# Antibody Fv designs against the sulfurtransferase complex subunit TusB

Target, TusB from Spirabiliibacterium: MLYTFSKSYYPEDELSLILANLRVDDAVLLWQEGVMLAQTHRTLLHALQTPCYALAQDIKARNLTALFAELPIIEQIDMAELVRVSERFHPQLAL

Starting Fv, numbered sequentially along each chain: VH: QVQLVESGGGLVQPGGSLRLSCAASGLTVSDYDMNWVRQAPGKGLEWVSVITRDGYTNYADSVKGRFTISRHNSKNTLYLEMNSLRPEDTAVYYCARGEPAIFRGLDVWGQGTTVTVSS VL: DIQLTQSPSSLSASVGDRVTITCQASQDIADFLNWYQQKPGKAPKLLIYDANKLQTGVPSRFSASGSGTDFTFTISSLQPEDIATYYCQHDYYGPYRPRTFGGGTKVEIK

The two are predicted to dock like this:
């Protein structure tokens, strides 16, 4: 399953519960305002055992390029790559 | 047309150092996940290291702290710096390309370069 | 770490025979399994990715199946040029953890 995060903030207990229940064939996508989670919940994202992606256009639009350059474990992807990620990790769960 | 060519292998004493190079043509190394894989004489394949498109690096436990993967984007070249070499590091070293994001195996390989660690 | 156990470690077969190789993973890896051919003195070559998808330019006599923990690689009609060692390899964690190879299966002609 692909878990997509589009908001800049989630309650800590809700976010921790979602991430603790990720399965071995799941993945995380940060997009829209969700790219801000790399700043606000960096330690929680570093603890992930699944792939974590972020949409490059949303990073650029919010001037977060320097932040994500320090976080190469989070893979920056374009829209064409997002389509392929969605085919690999399905269905999507929008959060 | 896509090609990877390793170089820099040779004979080195235990405790020594060596730097391997992998020159790419027909592809841009910084667009892919680039890997080193080694094969000891008469043995199977062992994954050694990766540098991702975004610059994330990871290593097999057997080489962690001794080996460093890097790339030089303007030279279109992947490197493996090997320090504190041991006899068990004796192998043919391959560089190999992986697709970013979608994990489709290693689809382009070089011919390999031989490292021999012996007194 | 995920361990891959290949069987058999070697086999000998005649030209035209059907050859079957198995790979067992120590945990569920979904379809994140690849197959490689390595001819003597040559670099490995990717044959199959995502458990069952044939790489471009690979002959159709090669196929594979499986998911989860049990995977099978098949040569439908063995040819002289198929003398090689075959490896399974998982890509389950991508770059975040070691990409483990199976021990290999050496295929020879009788």
């Amino acid at each position: 399953m692909l878990y997509t995060f589009s908001k800049s903030y989630y309650p800590e207990d809700e976010l921790s519960l979602i991430l603790a229940n990720l399965r071995v064939d799941d993945a995380v996508l940060l997009w829209q305002e969700g790219v801000m989670l790399a700043q606000t919940h960096r330690t929680l994202l570093h603890a992930l055992q699944t792939p974590c992606y972020a949409l490059a256009q949303d990073i650029k639009a919010r001037n977060l390029t320097a932040l994500f350059a320090e976080l190469p474990i989070i893979e920056q992807i374009d829209m064409a790559e997002l389509v392929r990620v969605s085919e690999r990790f399905h269905p999507q769960l929008a959060l | 047309q896509v090609q990877l060519v390793e170089s820099g292998g040779g004979l080195v004493q235990p405790g020594g150092s060596l730097r391997l190079s992998c020159a790419a043509s027909g592809l841009t190394v910084s667009d892919y996940d680039m890997n080193w894989v080694r094969q000891a004489p008469g043995k199977g394949l062992e994954w050694v290291s990766v540098i991702t498109r975004d610059g994330y690096t990871n290593y097999a436990d057997s080489v962690k702290g001794r080996f460093t993967i890097s790339r030089h984007n303007s030279k279109n070249t992947l490197y493996l710096e090997m320090n504190s070499l041991r006899p068990e590091d004796t192998a043919v070293y391959y560089c190999a390309r992986g697709e970013p994001a979608i994990f489709r195996g290693l689809d382009v390989w070089g011919q390999g370069t031989t490292v021999t660690v012996s007194s | 770490d995920i361990q891959l156990t290949q069987s058999p470690s070697s086999l000998s077969a005649s030209v035209g025979d059907r050859v079957t190789i198995t790979c067992q993973a120590s945990q569920d890896i979904a379809d994140f399994l690849n197959w490689y051919q390595q001819k003597p003195g040559k670099a490995p070559k990717l044959l199959i990715y995502d458990a069952n998808k044939l790489q471009t330019g690979v002959p159709s006599r090669f196929s594979a199946s499986g998911s989860g923990t049990d995977f099978t690689f098949t040569i439908s009609s063995l040819q002289p040029e198929d003398i090689a060692t075959y490896y399974c390899q998982h890509d389950y964690y991508g770059p975040y953890r070691p990409r483990t190879f199976g021990g290999g299966t050496k295929v020879e002609i009788k």

All structures and binding effects described here were computed, and none was measured.

## Heavy-chain Arg53Lys/Asp54Ser

The heavy-chain Arg53Lys/Asp54Ser mutant ranked far lower than the starting design. In CDR-H2, Arg53 had formed salt bridges with target Glu75 and Glu81, Asp54 had rested against target Pro72 and Gln76, and both had hydrogen-bonded to the Gln76 backbone. The mutant could not be placed reliably on the target, so its contacts were unknown. The starting design remained the current lead.

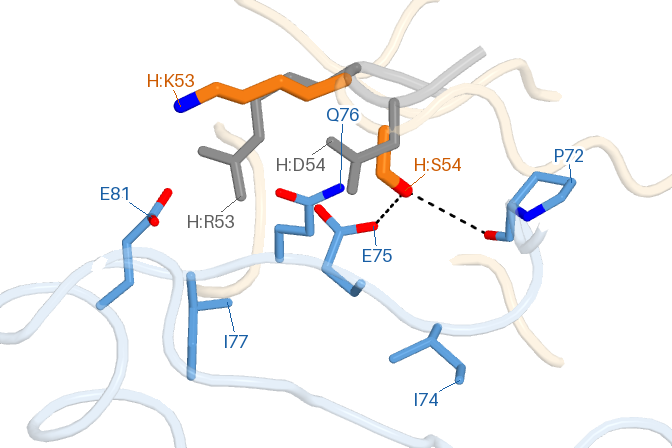
Heavy-chain Arg53Lys/Asp54Ser near target Pro72, Glu75, Gln76 and Glu81, with old side chains in gray, new ones in orange and target residues in blue. Throughout, dashed lines are the polar contacts of just the one model drawn; the description keeps to bonds found in a majority of the models.

## Heavy-chain Arg53Lys and light-chain Asp31Gln

Heavy-chain Arg53Lys with light-chain Asp31Gln underperformed the current lead in silico. Lys53 kept the hydrogen bond to the target's Gln76 backbone but lost the salt bridges to Glu75 and Glu81. Lysine's compact amino group may span separate carboxylates less easily than arginine's broad guanidinium. In CDR-L1, neutral Gln31 gave up the salt bridge to target Arg88, although heavy-chain Phe103 gained packing there. Either loss of charge pairing could have contributed.

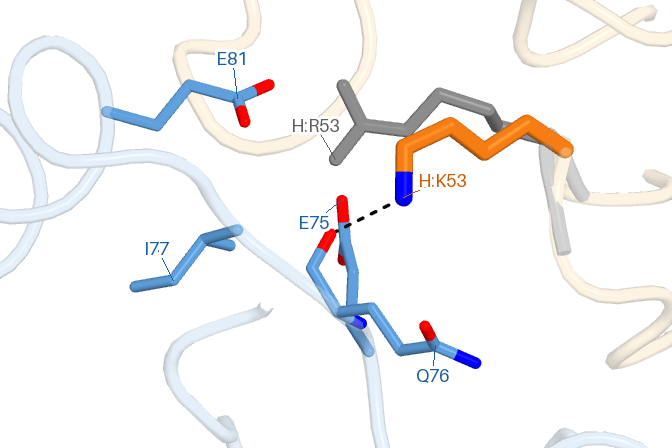
Heavy-chain Arg53Lys beside target Glu75, Gln76, Ile77 and Glu81.

## Heavy-chain Arg53Lys/Asp54Asn/Ile102Val

Heavy-chain Arg53Lys/Asp54Asn/Ile102Val was predicted to impair binding severely. Besides altering the CDR-H2 pair, it shortened the CDR-H3 isoleucine that had lain against target Arg84. No dependable model of the complex emerged. Replacing Arg53 was a suspect again, but the three changes could not be separated.

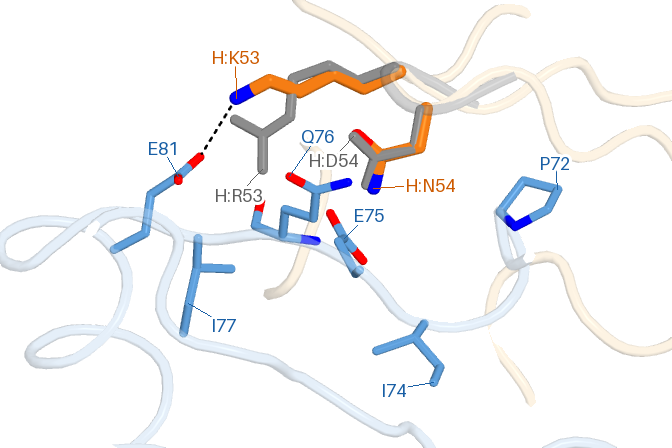
Heavy-chain Arg53Lys/Asp54Asn with target Pro72, Glu75, Gln76 and Glu81.

## Heavy-chain Tyr56Ser and light-chain Asp31Tyr/Phe32Asp

Combining heavy-chain Tyr56Ser with light-chain Asp31Tyr/Phe32Asp was computed to be highly unfavorable. Tyr56 in CDR-H2 had covered target Pro72 and Ile73. In CDR-L1, Asp31 had paired with target Arg88, while Phe32 lay against Arg88 and Phe89. The mutant's binding mode was uncertain, but stripping aromatic rings from both patches and moving the acid plausibly removed too much support.

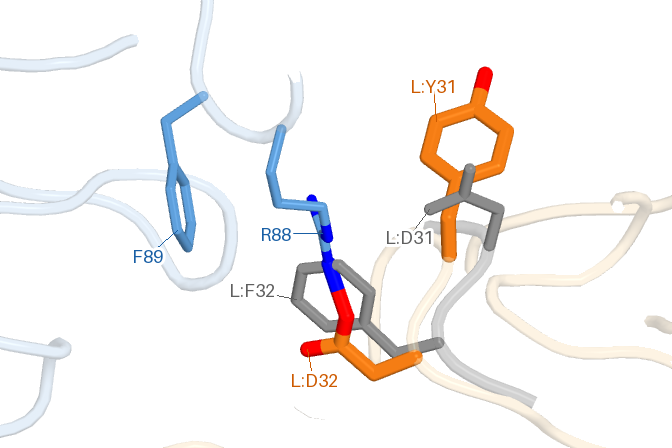
Light-chain Asp31Tyr/Phe32Asp near target Arg88 and Phe89.

## Heavy-chain Tyr56Trp/Ala101Lys and light-chain Asp50Tyr

The mutant carrying heavy-chain Tyr56Trp/Ala101Lys and light-chain Asp50Tyr ranked far below the current lead. The backbone of Ala101 in CDR-H3 had hydrogen-bonded to target Tyr53 and Glu75, and Asp50 in CDR-L2 had formed a salt bridge with target Arg88. Bulkier side chains at positions 56 and 101, or the loss of that acid, might have disrupted the fit. Without a trustworthy structure, the cause stayed unresolved.

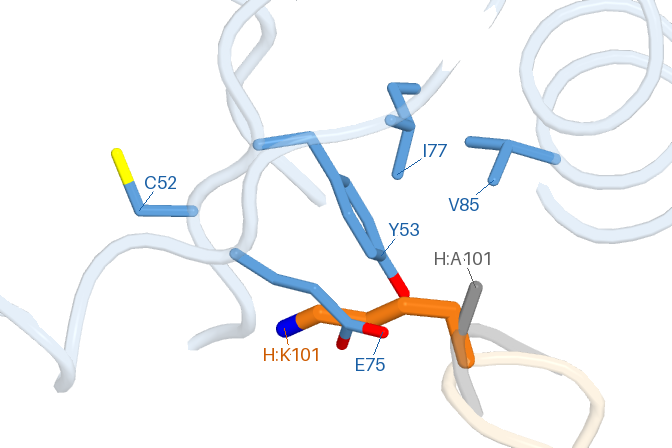
Heavy-chain Ala101Lys, laid onto the earlier design's pose, with target Tyr53, Glu75, Ile77 and Val85.

## Heavy-chain Asp54Asn and light-chain Tyr93Asn/Gly94Asn

Heavy-chain Asp54Asn with light-chain Tyr93Asn/Gly94Asn outperformed the starting design in silico and became the current lead. Asp54 had sat close to the similarly charged target Glu75. Neutral Asn54 hydrogen-bonded to that glutamate and stayed against Pro72, though it lost its contacts with Gln76. In CDR-L3, Asn93 only grazed the target, as Tyr93 had, and Asn94 made no consistent contact.

Elsewhere, light-chain Asp50 gained packing on target Arg88 and heavy-chain Asp33 no longer crowded Glu75, while the hydrogen bonds from heavy-chain Ala101 to Glu75 and light-chain Tyr92 to target Asp25 disappeared. Relief of charge repulsion was a reasonable explanation, but Asp54Asn was never tested alone and had also been part of the much lower-ranked Arg53Lys/Asp54Asn/Ile102Val mutant.

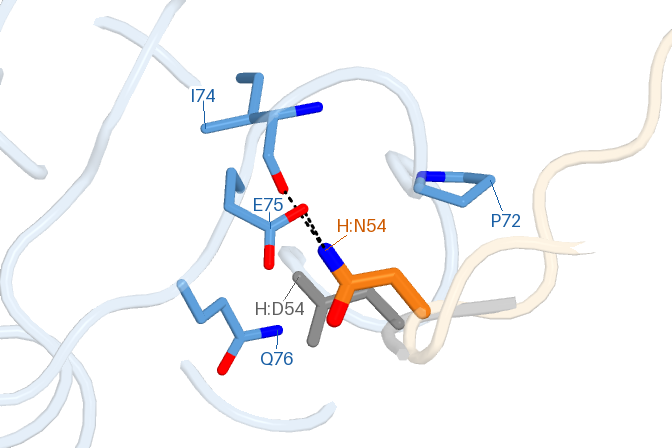
Heavy-chain Asp54Asn beside target Pro72, Ile74, Glu75 and Gln76.

## Light-chain Arg97Tyr

Light-chain Arg97Tyr ranked about level with the current lead and was not kept. Both side chains at this CDR-L3 position only brushed target Gln49, which may explain why the charge was dispensable here. A new hydrogen bond from light-chain Asn93 to the Gln49 backbone brought no clear benefit.

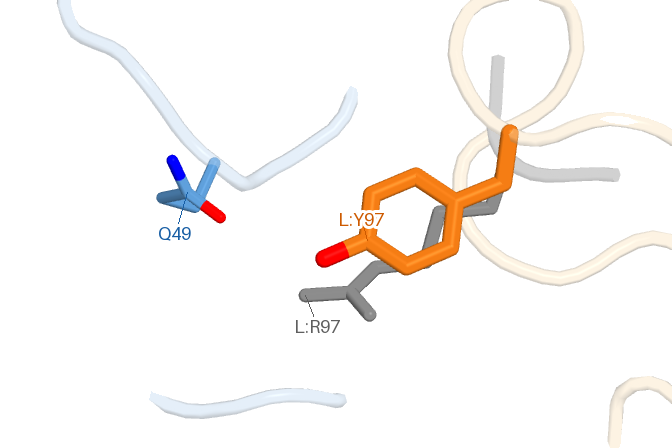
Light-chain Arg97Tyr near target Gln49.

## Heavy-chain Pro100Asn/Ile102Val and light-chain Phe32Met

Heavy-chain Pro100Asn/Ile102Val with light-chain Phe32Met was computed to be unfavorable. Asn100 made only glancing contacts, and Val102 kept the isoleucine's packing on target Arg84 and Val85 while adding Arg88. Met32 still reached target Phe89 but not Arg88, and light-chain Asp50 also lost its packing on that arginine. A flat ring probably suited Arg88 better than a flexible chain did, although removing the proline could also have loosened CDR-H3.

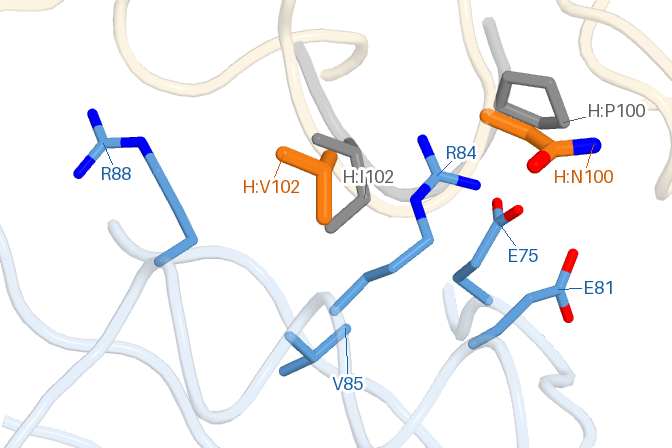
Heavy-chain Pro100Asn/Ile102Val with target Glu75, Glu81, Arg84, Val85 and Arg88.

## Heavy-chain Glu99Trp and light-chain Asp50Glu/Asn94Met

Heavy-chain Glu99Trp plus light-chain Asp50Glu/Asn94Met ranked lower than the current lead. Glu50 preserved both the packing and the salt bridge with target Arg88. Trp99 in CDR-H3 lost the glutamate's marginal contact with target Arg84, Met94 engaged nothing consistently, and heavy-chain Phe103 came away from target Pro51. These modest differences did not clearly explain the result.

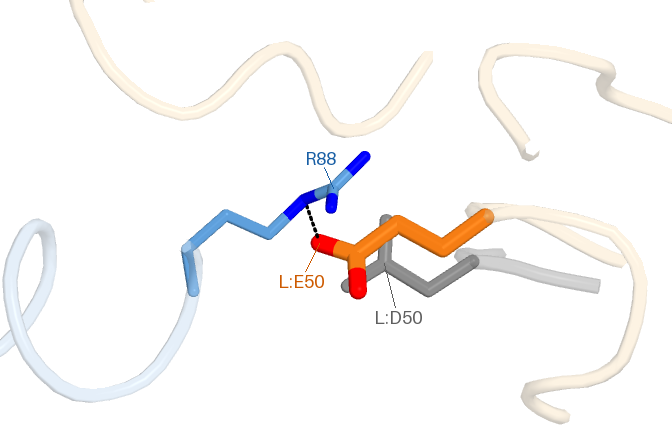
Light-chain Asp50Glu beside target Arg88.

## Light-chain Phe32Asp

On its own, light-chain Phe32Asp was predicted to impair binding. Asp32 formed a salt bridge with target Arg88, but the ring's packing on Arg88 and Phe89 was gone. Light-chain Asp31 lost its own salt bridge and Asp50 its packing, so the new acid apparently displaced an existing partner. The heavy chain shifted too: Ile102 reached Arg88, Phe103 left target Pro51, and Asp33 approached target Glu75. With acids already around Arg88, an aromatic surface seemed more useful than another charge.

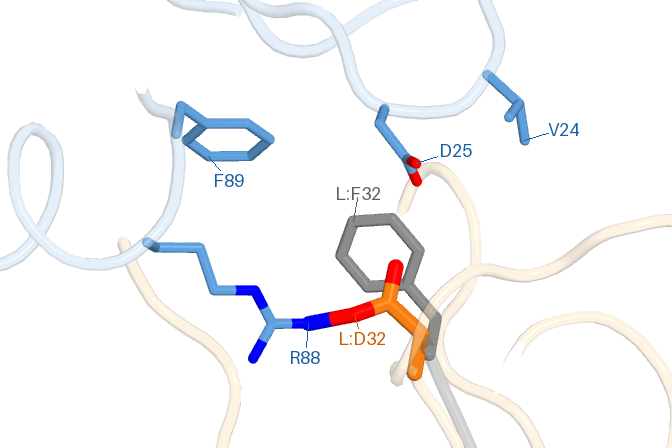
Light-chain Phe32Asp with target Val24, Asp25, Arg88 and Phe89.

## Light-chain Tyr96Arg

Light-chain Tyr96Arg ranked higher and became the current lead. Tyr96 in CDR-L3 had leaned on target Ile73. Arg96 kept that contact, added packing on Leu48, and hydrogen-bonded to the backbone of Leu45, His46 and Leu48, where a target helix ends. Such sites expose carbonyl oxygens, which suit a long, positively charged hydrogen-bond donor. The gain belonged to this single change and probably reflected that match.

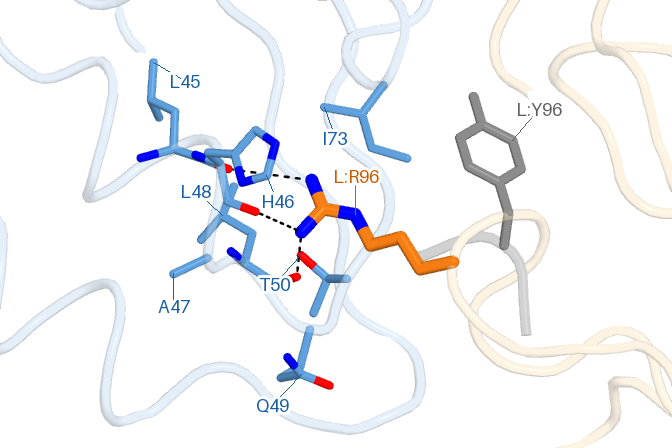
Light-chain Tyr96Arg with target Leu45, His46, Leu48 and Ile73.

## Heavy-chain Arg53Asn/Ile102Gln and light-chain Arg96Tyr

Heavy-chain Arg53Asn/Ile102Gln with light-chain Arg96Tyr underperformed by a wide margin in silico. It removed the charge facing target Glu75 and Glu81, put a polar group where Ile102 had met target Arg84 and Val85, and reversed the favorable change at position 96. The complex could not be modelled with any certainty, so each change's share was unknown.

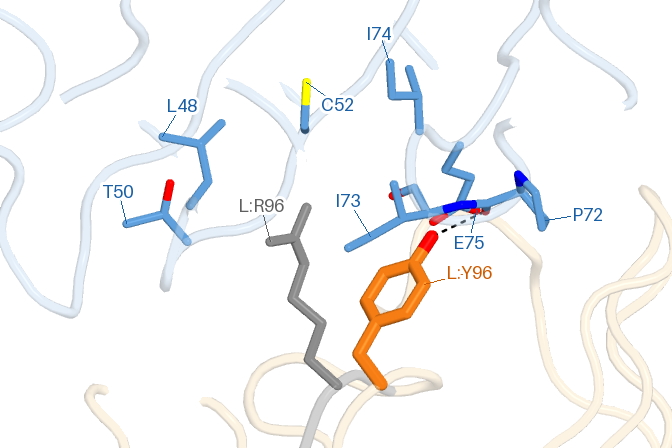
Light-chain Arg96Tyr near target Leu48, Thr50, Pro72 and Ile73.

## Heavy-chain Arg53Lys/Ala101Gly and light-chain Asn93Tyr

For heavy-chain Arg53Lys/Ala101Gly with light-chain Asn93Tyr, the computed effect was strongly unfavorable. Lys53 held target Glu81 and the Gln76 backbone but missed Glu75. Gly101 kept the backbone hydrogen bond to target Tyr53, though glycine may have made the loop more flexible. Tyr93 hydrogen-bonded to Glu75 in place of the contacts Asn93 had by then made with target Gln49, and light-chain Arg96 lost its bond to target Leu45. Lysine again looked an incomplete substitute, but these losses did not fully account for so large a drop.

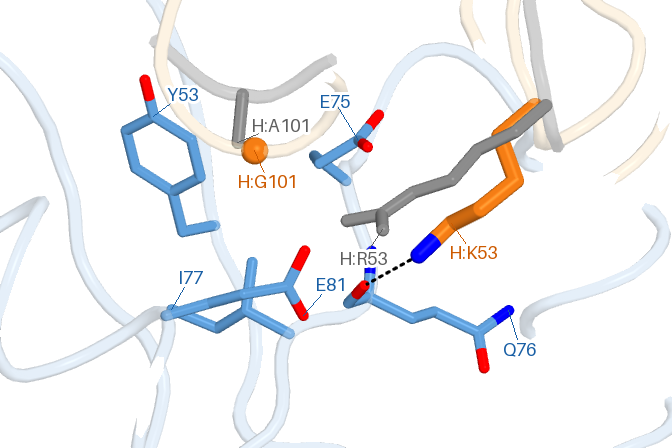
Heavy-chain Arg53Lys/Ala101Gly with target Tyr53, Glu75, Gln76 and Glu81.

## Heavy-chain Tyr56Gly and light-chain Arg96Tyr

Heavy-chain Tyr56Gly paired with light-chain Arg96Tyr ranked below the current lead. Gly56 left little contact with target Pro72 and none with Ile73. Tyr96 lay against both residues but lacked the arginine's hydrogen bonds at the helix end. Since tyrosine had already ranked below arginine at position 96, the cost of Tyr56Gly itself remained uncertain.

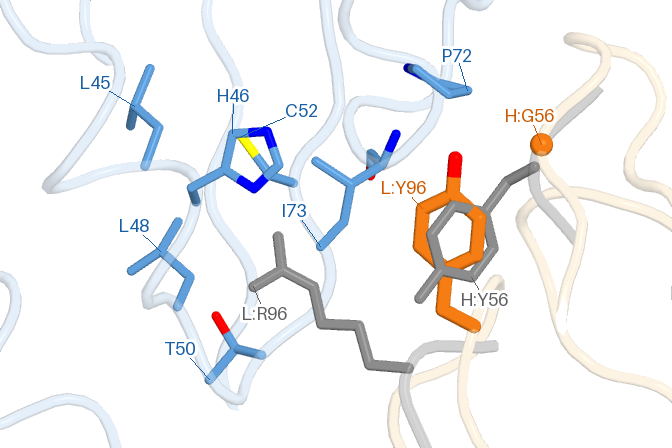
Heavy-chain Tyr56Gly and light-chain Arg96Tyr with target Leu45, His46, Leu48, Pro72 and Ile73.

## Heavy-chain Phe103Tyr

Heavy-chain Phe103Tyr left predicted binding essentially unchanged and was not carried forward. Phe103 in CDR-H3 had touched target Pro51, whereas Tyr103 found no lasting contact. The ring's packing there therefore seemed to contribute little.

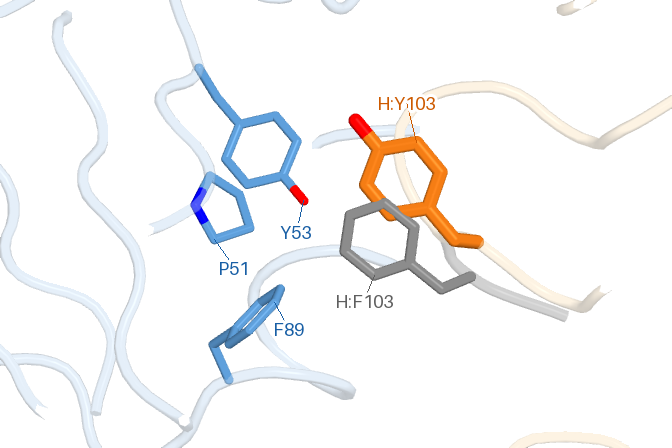
Heavy-chain Phe103Tyr near target Pro51, Tyr53 and Phe89.

## Heavy-chain Thr57Ile and light-chain Pro98Ile

Heavy-chain Thr57Ile with light-chain Pro98Ile was predicted to improve binding, and this mutant became the current lead. Neither position, in CDR-H2 and CDR-L3 respectively, contacted the target consistently before or after. However, light-chain Pro95 settled against target Gln49, Thr50 and Pro51, while Asn93 lost its packing on Gln49 and Arg96 its bond to Leu45. Removing Pro98 may have let CDR-L3 reshape, but neither change was tested separately.

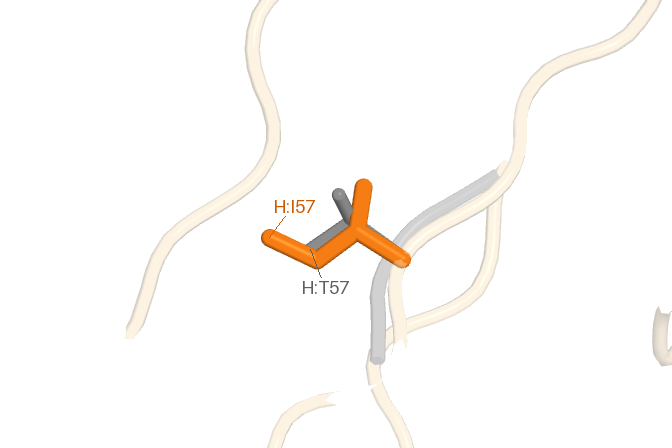
Heavy-chain Thr57Ile, with no target residue close enough to be drawn.

## Heavy-chain Ala101Val and light-chain Tyr92Ile

Heavy-chain Ala101Val with light-chain Tyr92Ile was computed to be roughly neutral and was not kept. Val101 retained the backbone hydrogen bond to target Tyr53 and added packing on Tyr53, Ile77 and Glu81. Ile92 in CDR-L3 covered target Val24 as the tyrosine had. Heavy-chain Asn54 also gained contacts with target Ile74 and Glu75, and heavy-chain Asp33, which sat near Glu75 in the current lead, moved clear. The richer contacts did not raise the ranking, for no evident reason.

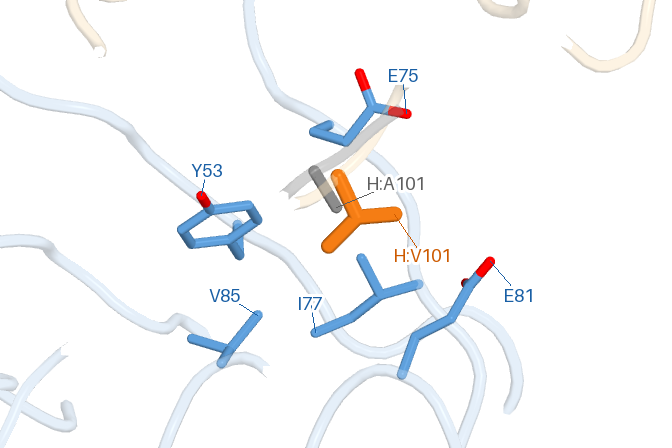
Heavy-chain Ala101Val with target Tyr53, Glu75, Ile77, Glu81 and Val85.

## The final design

The best design carried heavy-chain Asp54Asn/Thr57Ile and light-chain Tyr93Asn/Gly94Asn/Tyr96Arg/Pro98Ile. It ranked far higher than the starting design, and its interface was predicted with confidence.

Final Fv: VH: QVQLVESGGGLVQPGGSLRLSCAASGLTVSDYDMNWVRQAPGKGLEWVSVITRNGYINYADSVKGRFTISRHNSKNTLYLEMNSLRPEDTAVYYCARGEPAIFRGLDVWGQGTTVTVSS VL: DIQLTQSPSSLSASVGDRVTITCQASQDIADFLNWYQQKPGKAPKLLIYDANKLQTGVPSRFSASGSGTDFTFTISSLQPEDIATYYCQHDYNNPRRIRTFGGGTKVEIK

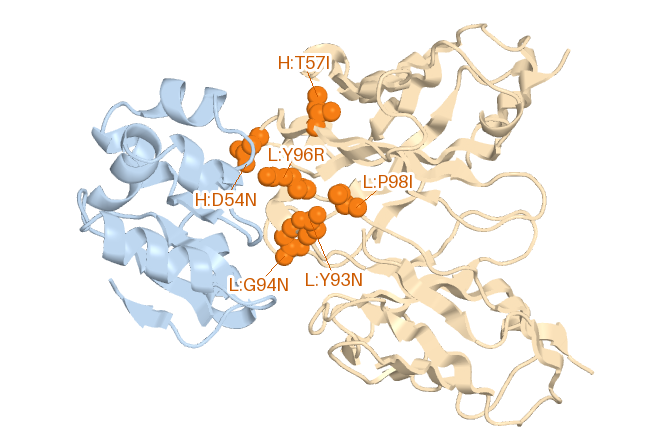
The whole final complex, with the target in pale blue, the binder in pale orange and side chains that differ from the start as orange spheres.

## What the predictions favored against TusB

At target Glu75 and Glu81, the predictions favored arginine at heavy-chain 53. Every mutant that replaced it ranked lower, even with lysine, although each carried other changes. Neutral asparagine at heavy-chain 54 appeared to suit this acidic patch, and in the final model it met target Pro72 and the Gln76 backbone. Heavy-chain Asp33 remained close to Glu75, a possible repulsion, while light-chain Arg97 now formed a salt bridge with that glutamate.

At target Arg88 and Phe89, the favored arrangement was an aromatic ring at light-chain 32 flanked by acids at light-chain 31 and 50. Nearby, heavy-chain Ile102 supplied hydrophobic packing on target Arg84 and Val85, and a small residue at heavy-chain 101 bonded through its backbone to target Tyr53.

The target helix end around His46 favored arginine over tyrosine at light-chain 96, the only gain traced to a single change. The adjoining target loops were covered by rings: light-chain Pro95 on Gln49 to Pro51, and heavy-chain Tyr56 on Pro72 and Ile73.

The predictions argued against replacing heavy-chain Arg53 or light-chain Arg96, and against trading light-chain Phe32 for an acid. More tentatively, they disfavored removing heavy-chain Tyr56 or the acids around target Arg88.